The target is a TNase-like domain-containing protein from Burkholderiales, and the sequence used here may be just one domain of it. The binding site combines a hydrophobic helix near the N-terminus with a surface of strands, loops and arginine-bearing helices. All structures and binding effects described here are computed, and none has been measured.

Target sequence: MSGFRWVLWVPVLAGLTGAFAFSGTVTHVTDGDTVWVRPDGSRPVPVRLYGIDAPESCQAGGPEATEALATRVLRREVTVDSSAHDGYGRVVGTVWLRGEDIGAWLVAQGHAWSPGYRRANGPYADEERLARTRHRGLFAAPAIEPRQFRRDHGPCPRPPGKRQPATGR

Starting minibinder, 87 residues: MASLAGLSPKEQREELLRQLPELLRAIIATFEALGAEEEQRRFVAEHPEAFEEDQPDDDAEPDDILMGMIFIQKKFREVLRELEARR

Structure prediction before any mutation:
């Protein structure tokens, strides 16, 4: 009975198969965990790198993370495995450059954390352990995680000429 | 997963919390349909917070819940690929 696949029609598979992959060129790096990717013939879309949390652009380590990501992917063709959209219309997904998971690379270099969900380890816990053992980047000294920084300081100020005023923190 | 665009942060949290039990129930039902009880027990043991009755993490932001749901989905896809490879 090798061809009978009724279980593949379960709503879980329909929900999981809602994921979408696309390729495009990185046209802008917003910060250490957000890039803009232009699919061929389309407008650039914002992509939030799944499973990592980089320092905010105005947080210590933020400019370094942004520069590392930009040096790695800017103007390069990447593949995005989209997993969801957030409430701001960003694609949340994994970014691949020539078969390398860029989120994993950022964590391994000490440019981002991979926070878990409750008690579960984050998806790049091994890369984070490597970076801690090697005292790389953010893990060379005590650092404030971005979630705490956002609570204490609010959003970073936007550069002049961009949309929307700051919220005043 | 469904798009959350256009929802307030409170609405996003509510929608994600509504979707999470449905996702988990469907994952369990798929293991049962495949007769993969050992794999089911292992999967649940690796993701204990996802399957607990204690529902709201009052501190959980929508992004945290979404990242956890994506993580669980990715792990389940890995298990499905392994099961398919054994056929």
């Amino acid at each position: 009975m090798s061809g009978f696949r009724w279980v593949l029609w379960v709503p879980v598979l329909a929900g999981l198969t809602g994921a979408f992959a696309f390729s495009g060129t990185v046209t802008h790096v917003t910060d250490g965990d957000t890039v803009w990717v232009r699919p061929d013939g389309s407008r650039p879309v914002p992509v939030r790198l799944y499973g990592i949390d980089a320092p905010e652009s105005c947080q210590a380590g933020g400019p370094e993370a942004t520069e590392a990501l930009a040096t790695r992917v800017l103007r390069r063709e990447v593949t995005v495995d989209s997993s969801a959209h957030d409430g701001y219309g960003r694609v949340v997904g994994t970014v691949w450059l020539r078969g390398e998971d860029i989120g994993a690379w950022l964590v391994a270099q000490g440019h981002a954390w991979s926070p878990g969900y409750r008690r579960a380890n984050g998806p790049y816990a091994d890369e984070e352990r490597l970076a801690r053992t090697r005292h790389r980047g953010l893990f060379a000294a005590p650092a404030i995680e971005p979630r705490q920084f956002r609570r204490d300081h609010g959003p970073c100020p936007r550069p002049p000429g961009k949309r929307q005023p700051a919220t005043g923190r | 997963m469904a798009s959350l665009a256009g929802l307030s942060p409170k609405e996003q949290r509510e929608e994600l919390l509504r979707q999470l039990p449905e996702l988990l129930r469907a994952i369990i039902a798929t293991f049962e349909a495949l007769g993969a009880e050992e794999e089911q027990r292992r999967f649940v043991a690796e993701h204990p917070e996802a399957f607990e009755e204690d529902q709201p993490d009052d501190d959980a932001e929508p992004d945290d819940i979404l990242m956890g749901m994506i993580f669980i989905q990715k792990k389940f896809r890995e298990v499905l690929r392994e099961l398919e490879a054994r056929r």

In the starting model, the binder's helix 3 lays M67, I70 and K74 against target Y50, and its helix 1 meets the target's N-terminal helix. Each mutant is compared with the parent, the best design so far, which is initially this starting sequence.

A5V/A60E/M67Q is predicted to be strongly unfavorable for binding. In the parent, binder loop residue A5 grazes the target and A60 has no steady contact, while M67 packs against target R48, Y50 and V92. The mutant has no reliable pose. A polar amide may suit this largely nonpolar patch poorly, though the three mutations cannot be separated.

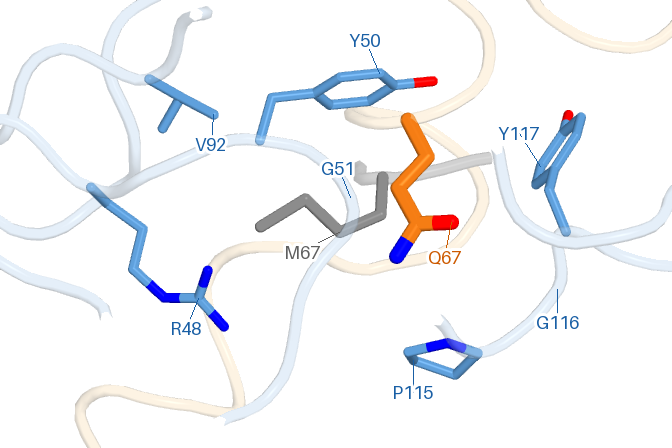
M67Q near target R48, Y50 and V92, with the old side chain in gray, the new one in orange and target residues in blue. Only one of the repeated predictions is pictured each time, with dashes for its possible hydrogen bonds; the text counts only contacts that most of the models share.

With A5Y/L66K/I70Y applied, predicted binding is greatly reduced. On the parent's helix 3, L66 rests on target D86, and I70 fits among target Y50, S83, A84 and V92. Lysine could in principle pair with D86, but no dependable complex emerges. Tyrosine may be too bulky for the space I70 fills.

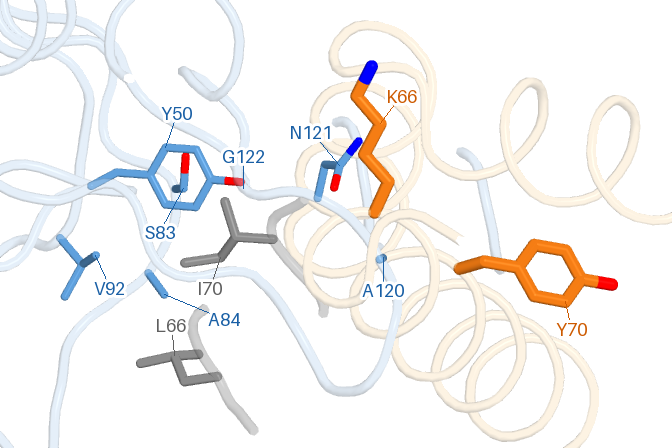
I70Y and L66K overlaid on the parent's pose, with target Y50, S83, A84 and V92.

If you make A5F/L66F, modelled binding goes down. Binder F66 keeps the contact with target D86 and adds H85 and V92, while F5 only brushes target G87. However, the pose shifts, separating binder Q12 from target G87 and binder I70 from target S83. A larger side chain can touch more of the target without improving the overall fit.

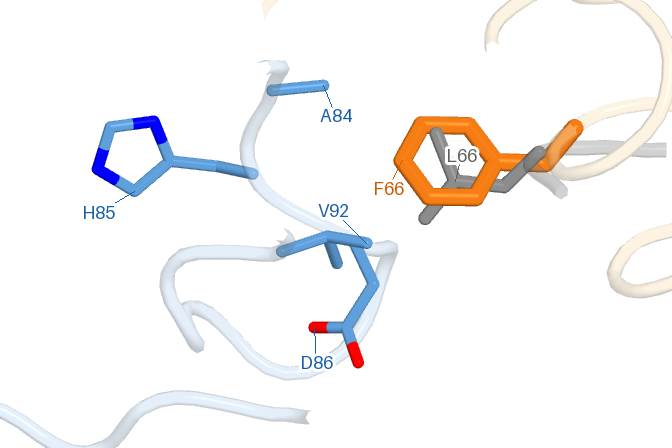
L66F with target A84, H85, D86 and V92.

For M1F/A26L/I70F, the computed verdict is a loss. All three mutations add bulk: binder M1 originally skims target G15, A26 on helix 1 packs against target V12, and I70 lies beside target Y50. The mutant's placement is uncertain. Both aromatic replacements of I70 appear in weaker mutants, which suggests limited room, although neither is tested alone.

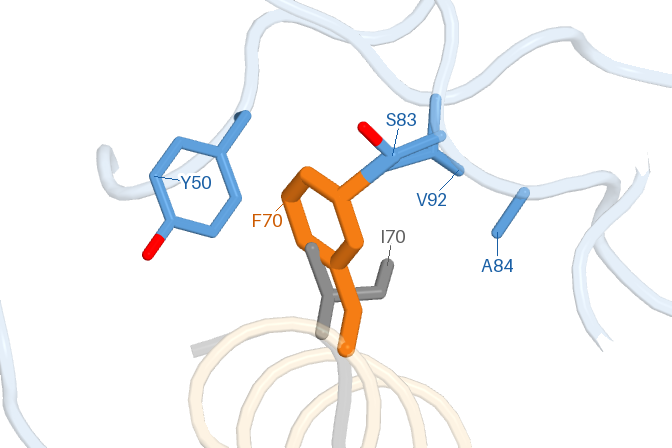
I70F with target Y50, S83, A84 and V92.

A5H/Q12H is predicted to be highly unfavorable. The parent's A5 lies lightly against the target's D86, G87 and G89, and Q12 on helix 1 packs on G87. With two histidines, the model finds no convincing pose. Glycine offers only backbone to pack against, and rigid rings may fit it less easily.

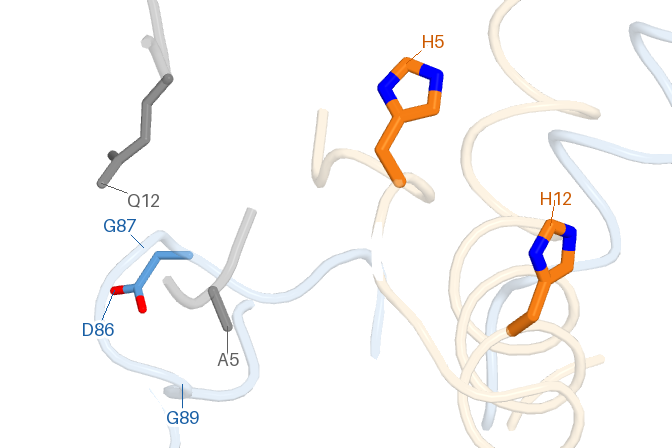
A5H and Q12H overlaid on the parent's pose, with target D86, G87 and G89.

With D59G/F71L applied, binding is expected to be much weaker. Binder loop residue D59 has no lasting contact, but F71 on helix 3 packs against target P123 and makes a backbone hydrogen bond with target Y50. No trustworthy pose remains. Aromatic rings stack well on proline, which leucine may not reproduce, and glycine could also loosen the loop.

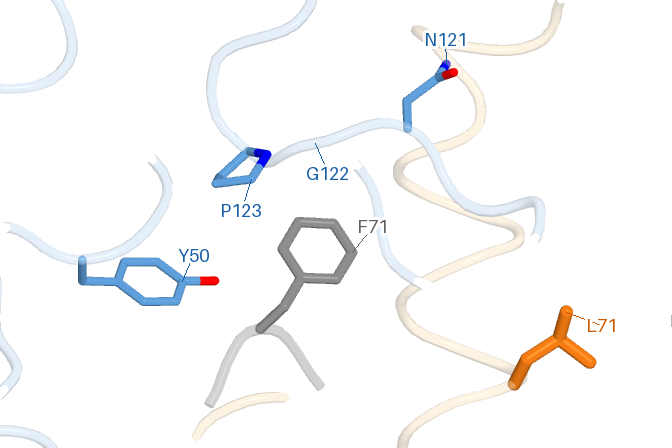
F71L overlaid on the parent's pose, with target Y50 and P123.

If you make S3I/L66N/R87M, predicted binding drops sharply. Binder S3 has no steady partner, L66 covers target D86, and the C-terminal R87 sits near the like-charged target R5. Removing that repulsion looks helpful, yet the mutant cannot be placed reliably. Losing leucine's nonpolar surface may outweigh any benefit.

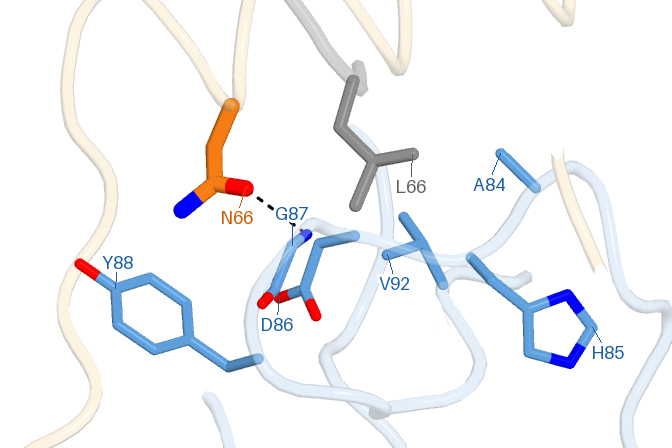
L66N with target A84, H85, D86 and V92.

For E49D/D64A, the computed verdict is a large loss. The parent's loop residue E49 packs on target R118, makes a backbone hydrogen bond with it and forms a salt bridge with target R119. Binder D64, on helix 3, pairs with target R147. Aspartate shortens the first acid and alanine removes the second, so weaker charge pairing plausibly explains the lack of a settled pose.

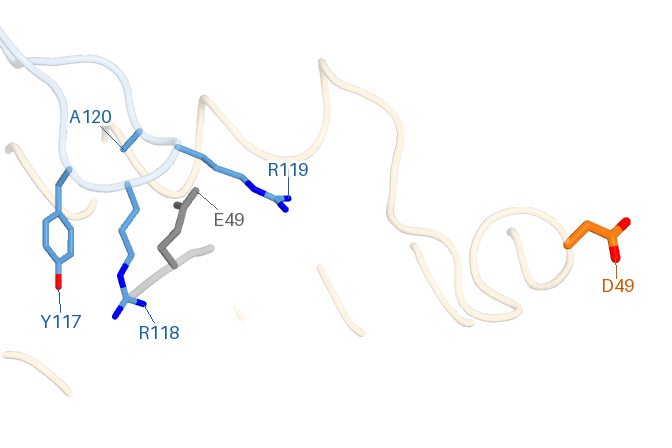
E49D overlaid on the parent's pose, with target Y117, R118, R119 and A120.

D59Y/Q73M is predicted to be very unfavorable. Binder D59 has no steady partner, while Q73 on helix 3 packs against target L16. Methionine seems a natural neighbor for leucine, but the mutant yields no credible complex. The parent's contacts do not explain this.

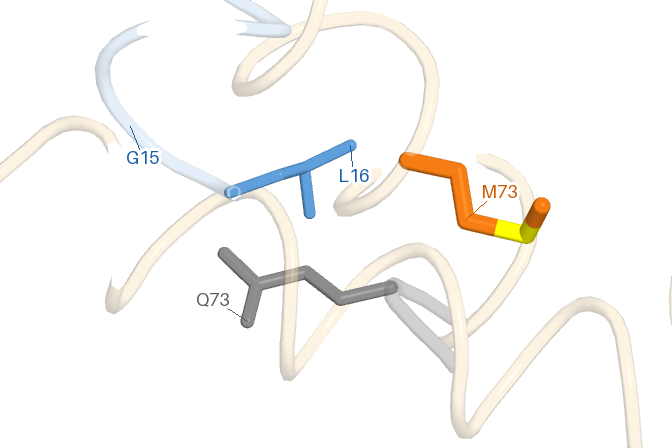
Q73M overlaid on the parent's pose, with target G15 and L16.

With L4F/A33G/L34Y applied, modelled binding is greatly reduced. Binder L4 just reaches target H85, D86 and G87. On helix 1, A33 packs against target V7, and L34 has no regular contact. The mutant's pose is unresolved. Glycine removes a packing methyl group and tends to destabilize helices, though either new ring could also contribute.

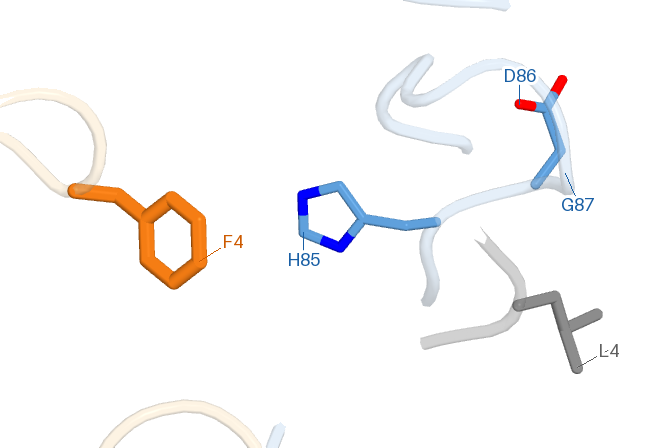
L4F overlaid on the parent's pose, with target H85, D86 and G87.

If you make A33D/R87D, expected binding falls steeply. Reversing the charge of binder R87 could turn repulsion from target R5 into attraction, but no reliable pose appears. Aspartate at binder position 33 would face the nonpolar target V7, a likely mismatch.

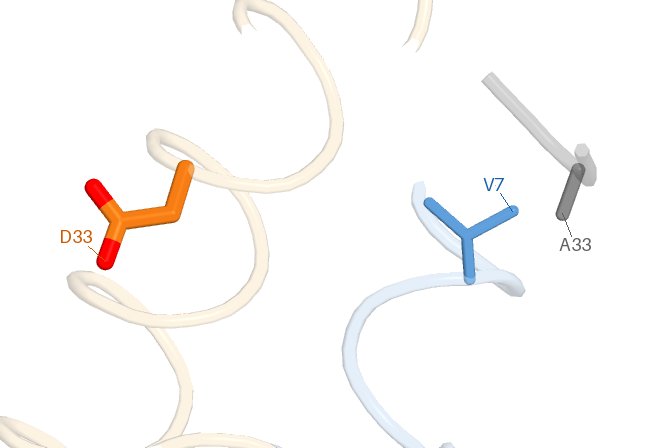
A33D overlaid on the parent's pose, with target V7.

For M1L/L34Y/E49Y, the computed verdict is a heavy loss. Binder M1 and L34 contribute little direct contact in the parent, whereas E49 engages target R118 and R119. Tyrosine cannot form that salt bridge, and the model fails to settle on a complex. Together with E49D, this hints that both length and charge matter here.

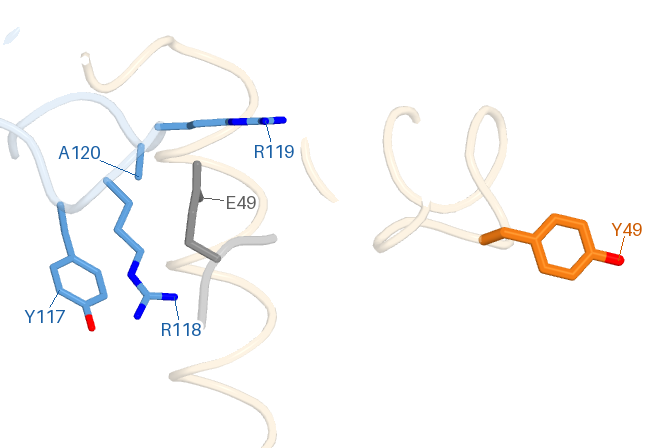
E49Y overlaid on the parent's pose, with target Y117, R118, R119 and A120.

I27L/A33G/D59N is predicted to be strongly unfavorable. On the binder's helix 1, I27 grazes target V12 and A33 meets target V7. The mutant again lacks a dependable pose. Glycine may weaken the helix, and neutralizing binder D59 could reduce attraction to the target's arginines, even without a steady contact.

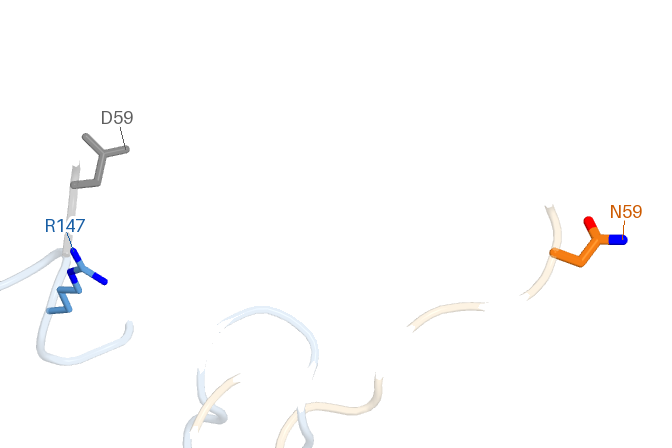
D59N overlaid on the parent's pose, with target R147.

With D63Q/I65T applied, binding is predicted to be much reduced. Both positions lie on helix 3, where D63 is close to the like-charged target D86 and I65 lightly touches target Y117. Glutamine should ease the repulsion, but the mutant's placement is unreliable. The acid may have a compensating role, or threonine may support the helix less well.

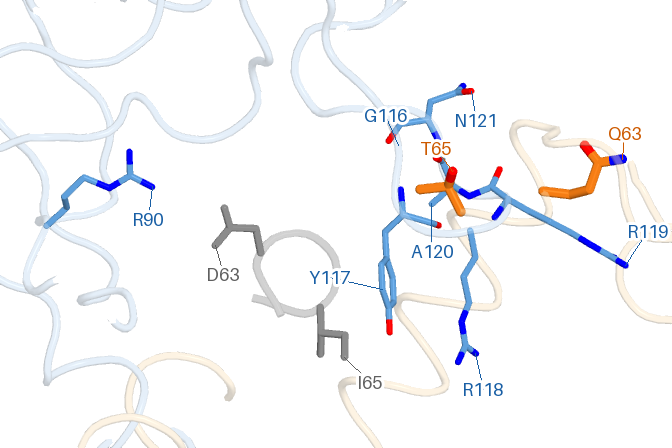
D63Q and I65T overlaid on the parent's pose, with target R90, Y117 and R118.

If you make A2I/P9A, predicted binding goes up greatly. Neither position, in the binder's N-terminal loop and early in helix 1, contacts the target steadily before or after. New packing appears elsewhere: binder A33 with target W6, binder E49 with target A120, and binder I65 with target Y117. The effect is presumably indirect, perhaps through how helix 1 sits, and cannot be assigned to either mutation. This mutant becomes the parent.

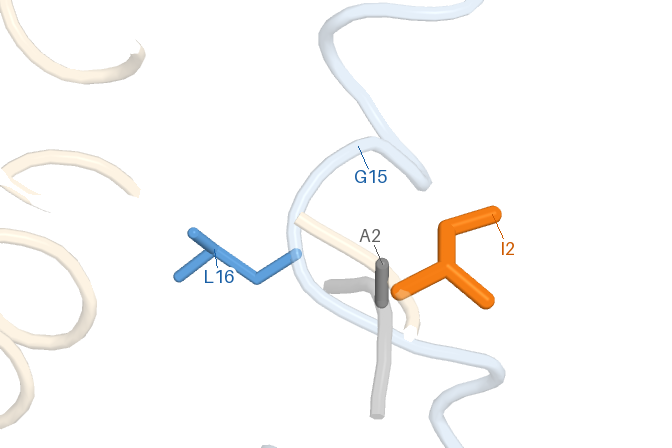
A2I with target G15 and L16.

For F31L/E32R/A50F, the computed verdict is a gain. Binder positions 31 and 32, on helix 1, remain without steady contacts, but loop position 50 goes from having none to packing on target Y117. The pose shifts, bringing binder L20 onto Y117 and binder Q73 onto target T17. In exchange, binder A33, E49 and I65 lose their packing on target W6, R118 and Y117, respectively. Aromatic packing is a plausible source of the gain, though A50F is not tested alone. All three mutations carry forward into the new parent.

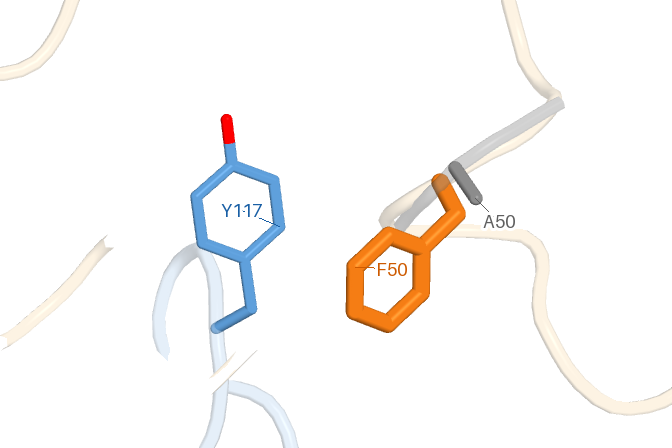
A50F with target Y117.

M1Q/E84A is predicted to have essentially no effect. In the current parent, binder M1 brushes target G15 and L16, and E84 on helix 3 brushes target W6. Neither replacement makes a steady contact. As the pose shifts, binder L66 gains target A84 while binder Q73 loses target T17. The two positions seem peripheral, and the parent is kept.

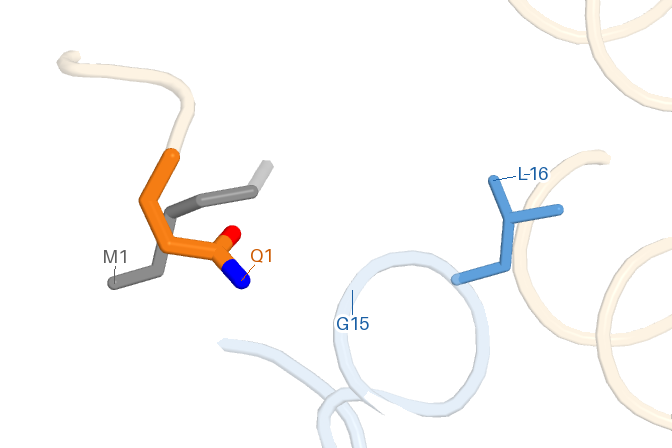
M1Q with target G15 and L16.

The best design overall carries A2I/P9A/F31L/E32R/A50F. It is predicted to bind far better than the starting design, with a confidently modelled interface.

Final sequence: MISLAGLSAKEQREELLRQLPELLRAIIATLRALGAEEEQRRFVAEHPEFFEEDQPDDDAEPDDILMGMIFIQKKFREVLRELEARR

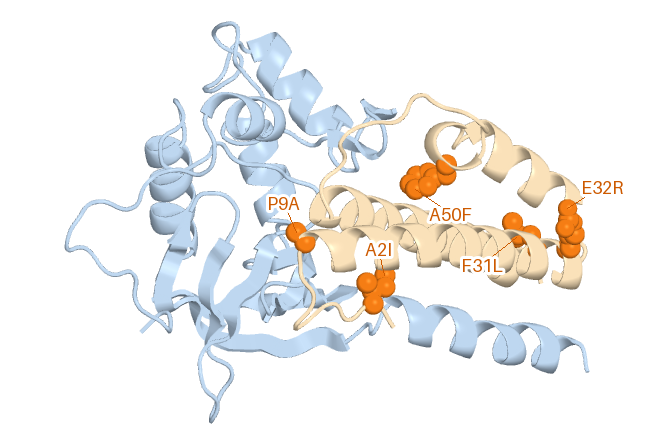
The final complex, with the target in pale blue, the binder in pale orange and side chains that differ from the start as orange spheres.

The predictions favor a binder that keeps its helix 3 core: flexible, nonpolar M67 and aliphatic I70 against target Y50 and V92, medium-sized L66 on target D86, and aromatic F71 on target P123. Binder Q73 and F76 meet the target's N-terminal helix, as do L23, T30, A33 and L34 from helix 1, the last three gathering on target W9. Target Y117 accepts hydrophobic partners in binder L20 and F50, with E49 alongside making a backbone hydrogen bond with target R118.

Around this packing, the models favor acids: binder D59, E61, D63 and D64 pair with target R151, R150, R90 and R147, respectively. They disfavor mutants with polar or bulkier residues in the helix 3 core, glycine or aspartate at position 33, or replacements of E49, D59, D63 or D64. Since every mutant combines mutations, these are tendencies rather than single-residue rules. Positions away from the interface also deserve attention, as the largest predicted gain comes from two that make no steady contact with the target.